A binder for this site on an actinomycete RiboL-PSP-HEPN domain-containing protein had to suit mixed chemistry: hydrophobic side chains on helices, loops with polar backbone groups, and scattered charges. Covering nonpolar surface sheds water favorably, but burying a polar group without a partner carries a cost. All structures and outcomes here were predicted by computation, and none was tested experimentally.

Target sequence: MDRADALLAHAAGAANPLVVDDTRRSALALGVAALDTYLHWALADVPLRQMPSALKGLDVPFGDLVDLSEAMVQNRARIRPKVRARGVLERAILTRTFQSSREVEQAMLMIGIRNAFQKISIRIAPAHKPSDIKDRLNRIVYRRNRIVHEGDLQRQSRPQQIKRETTEAAAIQTDLDWLRTLIVAIDKVLV

Starting binder, a 65-residue minibinder: SSKKLEKQYKKLIKKLKKAVKKMKKALKSGDEKEYRKAYKFAIKAFFAIVQFIADNEEFLDELYN

The binder's first helix lay along target F62 to M72, while its second faced the stretch from L48 to V60, along with V88 and L89. Each step was made on the current lead and compared with it. All replacements were in the binder.

In the first step, I13->W + I43->N improved the modelled interface and became the current lead. On the first helix, tryptophan reached beyond target M72 to L68 and P81. On the second, isoleucine had rested against target V60, whereas asparagine hydrogen-bonded to the backbone of L58 and V60. An amide is a natural partner for a loop's peptide groups, although either replacement could have supplied the gain.

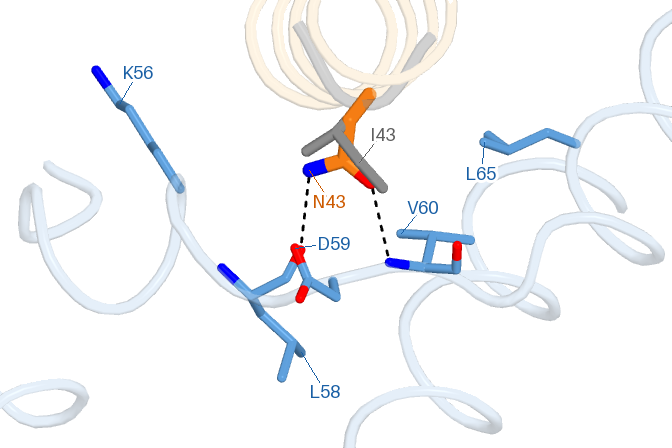
I43->N beside target L58, V60 and L65, with the old side chain gray, the new one orange and target residues blue. Each close-up shows one of several predicted models, with close polar atoms joined by dashes; only those that persist from model to model count as bonds in the text.

With K17->L + A42->V, the modelled interface deteriorated. Leucine added target S69 to lysine's contact with V73, and valine pressed against F62 and L65, which alanine had scarcely reached. Binder V20 and Y39 shifted from target L65 to F62, suggesting that the added bulk disturbed the existing fit.

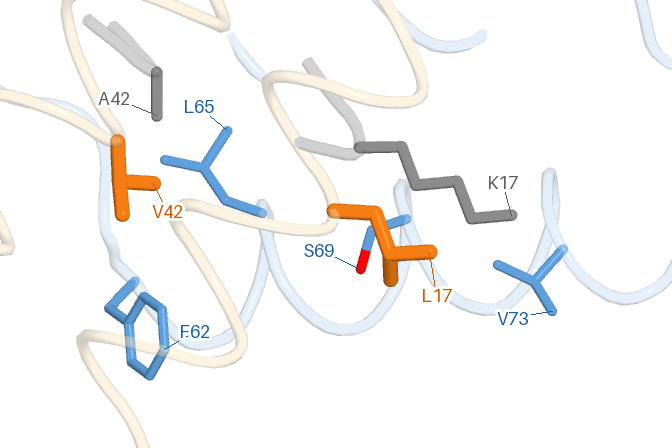
K17->L + A42->V with target F62, L65, S69 and V73.

A large deterioration followed K24->E + Y35->V + N43->I + F46->I. Glutamate put a negative charge beside target E70, where lysine had formed a salt bridge. Position 43 lost its backbone hydrogen bonds, and I46 gave up the phenyl ring's contacts with target V60, A85, V88 and L89. V35 still met target F62, but the binder as a whole shifted.

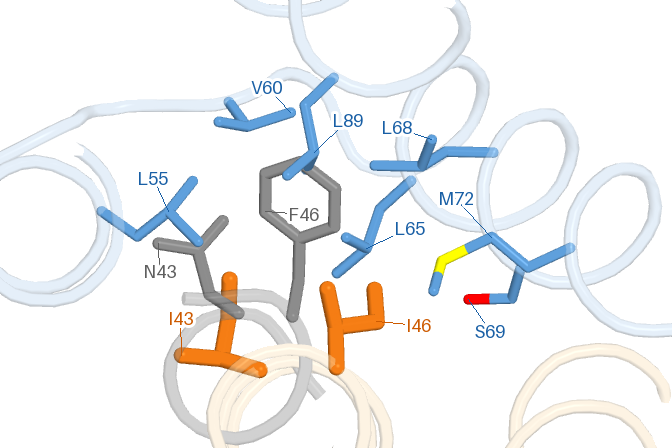
F46->I + N43->I with target V60, L65, L68 and L89.

L16->I + I53->G also made the modelled interface deteriorate sharply, and the binder could not be placed reliably. L16 had contacted target L68, and I53 had lain against K82. Isoleucine branches closer to the backbone than leucine, while glycine removes the side chain and tends to loosen a helix, so either may have mattered.

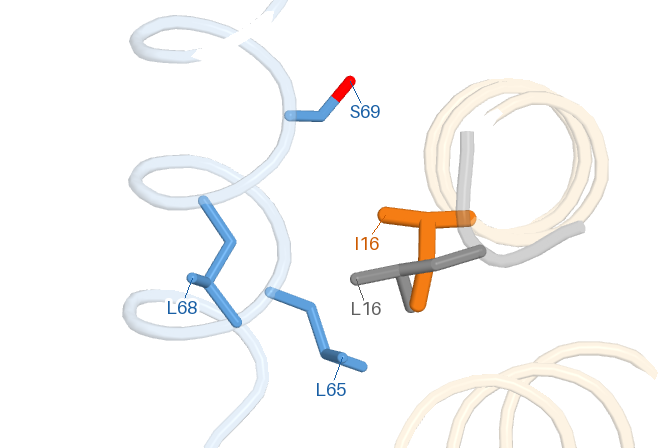
L16->I with target L65, L68 and S69.

Under W13->G + N43->A + F46->M + E57->Y, the modelled interface deteriorated greatly. Glycine surrendered nearly all of tryptophan's packing, alanine could not hydrogen-bond to the loop, and methionine missed target A85 and L89. Y57, on the third helix, traded a salt bridge with target R86 for contact with L48 and K82. The binder moved, probably because several supports went at once.

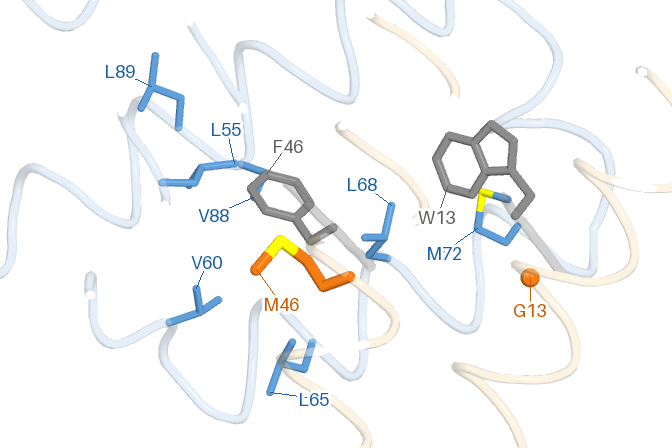
F46->M + W13->G with target V60, L68, M72 and V88.

A42->G + F46->L + D55->H + Y64->T brought a severe deterioration and left no dependable binding geometry. Binder A42 and D55 had only grazed the target, but F46 had filled a hydrophobic hollow, and Y64 had hydrogen-bonded to target R76 and R80. Shrinking these aromatics was a plausible cause, as was another helical glycine.

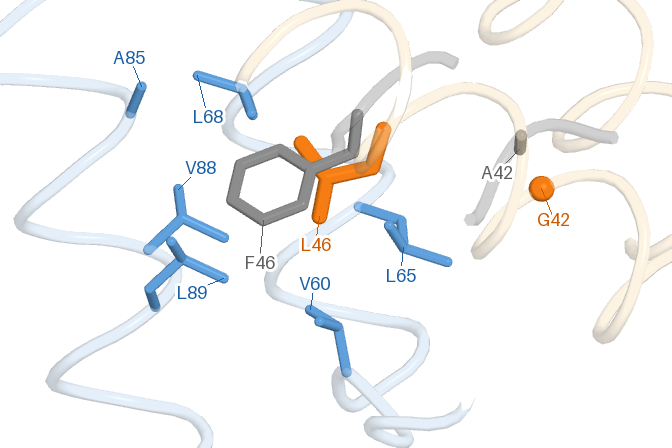
F46->L + A42->G with target V60, L65, L68 and L89.

The modelled interface deteriorated substantially with L27->Y + F47->L + E57->T + D61->R. F47 had spread across target M51, L55, K56, L58, V60 and L89, of which leucine retained only L55. Y27 lost hold of target F62, and the acidic residues' salt bridges to R86 and K82 disappeared. Both packing and charge pairing had thinned.

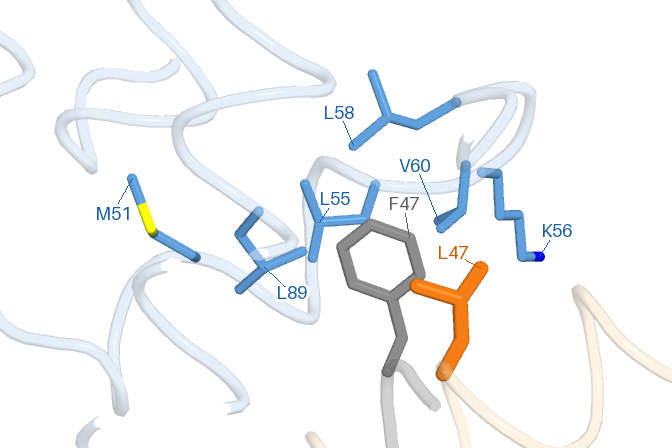
F47->L with target M51, L55, V60 and L89.

W13->I + N43->I + F47->H + N65->K likewise caused a steep deterioration. I13 and I43 returned to their original contacts, and the terminal K65 bonded through its backbone to target R78. Histidine hydrogen-bonded to the backbone of target K56 and L58 but abandoned M51, L55, V60 and L89. Polar bonds may have been poor compensation for that hydrophobic cover.

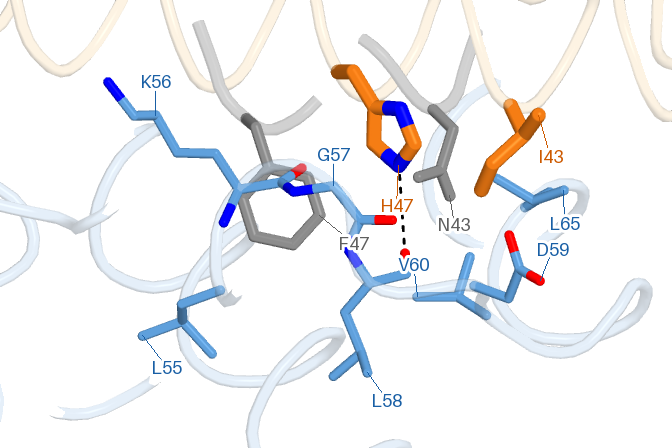
F47->H + N43->I with target K56, G57, L58 and V60.

After A54->D + E57->D, the modelled interface deteriorated heavily. D54 kept alanine's contact with target L48, bonded to the R49 backbone and paired with R86, while D57 switched from R86 to K82. These favorable-looking contacts did not explain the result. Stripping water from a carboxylate beside leucine may have been costly, and aspartate is also a poor helix former.

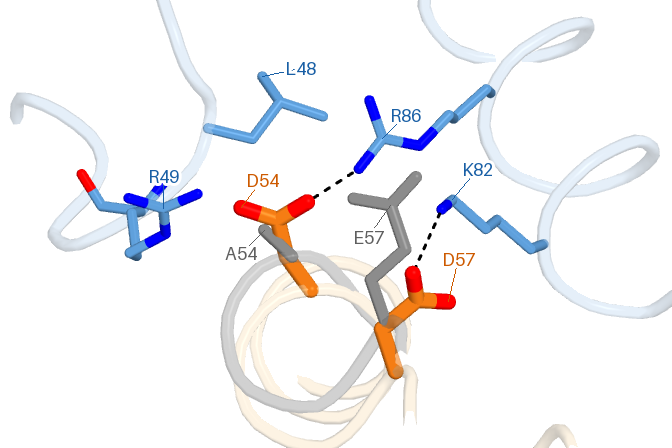
A54->D + E57->D with target L48, R49, K82 and R86.

F47->Y + A54->G improved the modelled interface, and both replacements were carried forward. Tyrosine preserved most of the phenyl ring's packing and added hydrogen bonds to the backbone of target L55 and L58, the latter no longer bonded to binder N43. Glycine withdrew from target L48, which binder V50 now reached. Tyrosine's union of ring and hydroxyl was an attractive explanation, though its effect was not isolated.

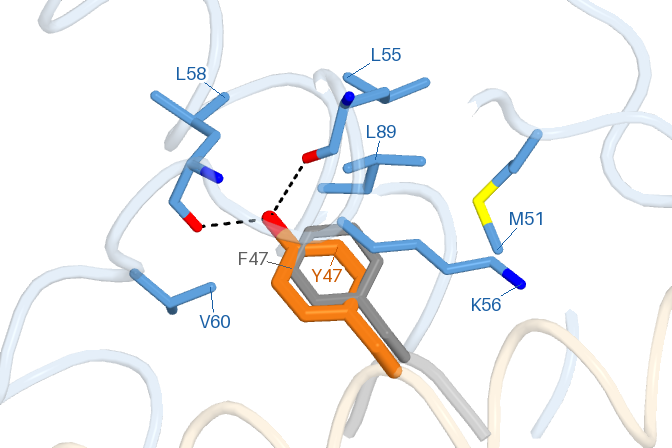
F47->Y with target M51, L55, L58 and V60.

N43->D + Y47->H + V50->I + Q51->N produced a drastic deterioration, with no trustworthy placement of the binder. N43, Y47 and Q51 had all hydrogen-bonded to target backbone between R49 and V60. Aspartate lacks asparagine's side-chain donor, and histidine and asparagine have less reach than the residues they replaced. Isoleucine may also have crowded target L48 and M51.

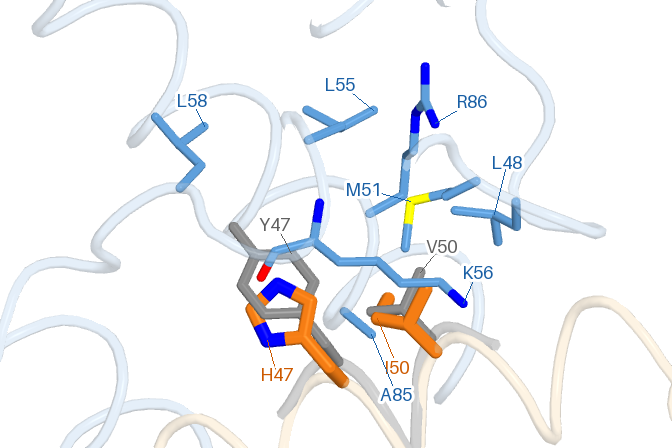
Y47->H + V50->I with target L48, M51, L55 and L58.

For K24->H + F46->Y, the outcome was a deterioration. Histidine lost the salt bridge to target E70 and most contact with V66. Y46 hydrogen-bonded to the backbone of target A85 and L89 instead of packing against them. Those residues were helical, with peptide groups presumably already paired, so a hydroxyl may have offered less here than at position 47.

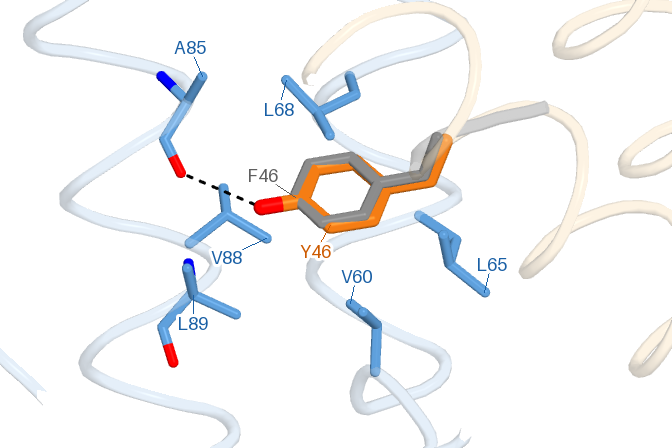
F46->Y with target L68, A85, V88 and L89.

The modelled interface improved with W13->I + Y35->F + V50->A + D55->A, which became the current lead. I13 retained only target M72, showing that tryptophan was dispensable in this combination. F35 stayed on target F62, A55 remained marginal near R49, and A50 eased away from L48 and M51. Smaller side chains may have let the helices settle, since binder L16, Y47 and I49 regained target S69, L55 and M72, respectively.

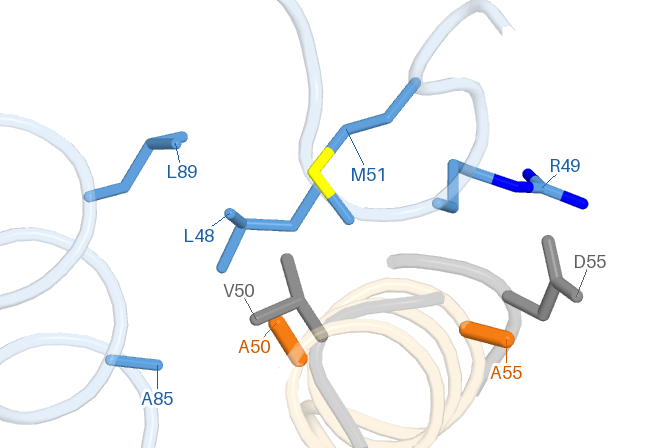
V50->A + D55->A with target L48, R49, M51 and A85.

Y39->F + A42->V led to a deterioration of the modelled interface. Removing the hydroxyl erased a hydrogen bond to the target V60 backbone. Valine leaned on target L65 while binder V20 and M23 lost it, echoing the earlier rearrangement with V42. Both the missing bond and crowding could have contributed.

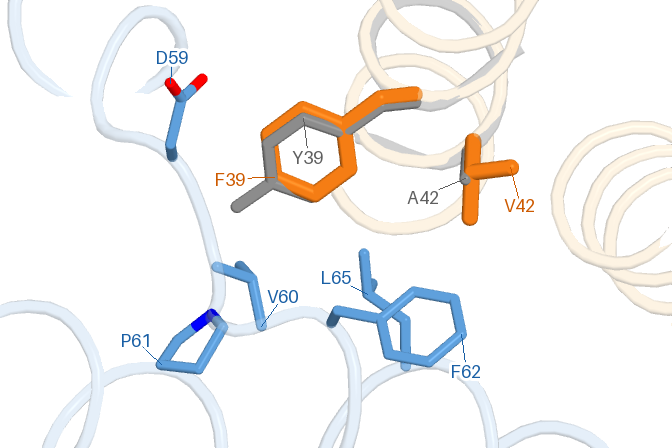
Y39->F + A42->V with target V60, F62 and L65.

K15->L + K40->R left the modelled interface essentially unchanged and was not kept. Neither position touched the target consistently, before or after, which probably explained the indifference.

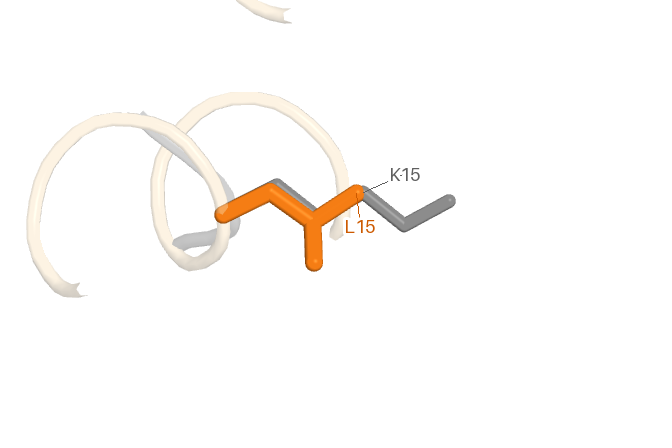
K15->L, with no target residue near enough to be drawn.

The best design carried Y35->F + I43->N + F47->Y + V50->A + A54->G + D55->A. Its modelled interface was greatly improved over the start and was predicted with confidence.

Final binder: SSKKLEKQYKKLIKKLKKAVKKMKKALKSGDEKEFRKAYKFANKAFYAIAQFIGANEEFLDELYN

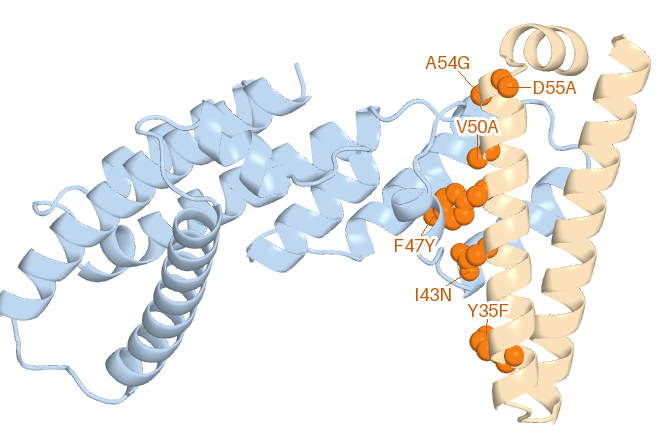
The final complex, with the target pale blue, the binder pale orange and side chains that differ from the start as orange spheres.

The predictions favored a hydrophobic core with hydrogen bonds directed at the target's loop backbone. Binder F46 supplied a plain aromatic ring among target V60, L68, V88 and L89, while Y47 combined packing with bonds to L55 and L58. Y39 and N43 provided neutral polar partners for the target V60 backbone. Nonpolar binder residues 13, 16, 20, 23, 27 and 35 covered target F62 to M72. At the edges, binder K24, E57 and D61 complemented target E70, K82 and R80.

Small side chains were favored at 42, 50 and 54. The changes to avoid, all inferred from combined replacements, were substituting F46, putting leucine or histidine at 47, losing the donors at 39 and 43, removing the positive charge at 24, and placing aspartate at 54.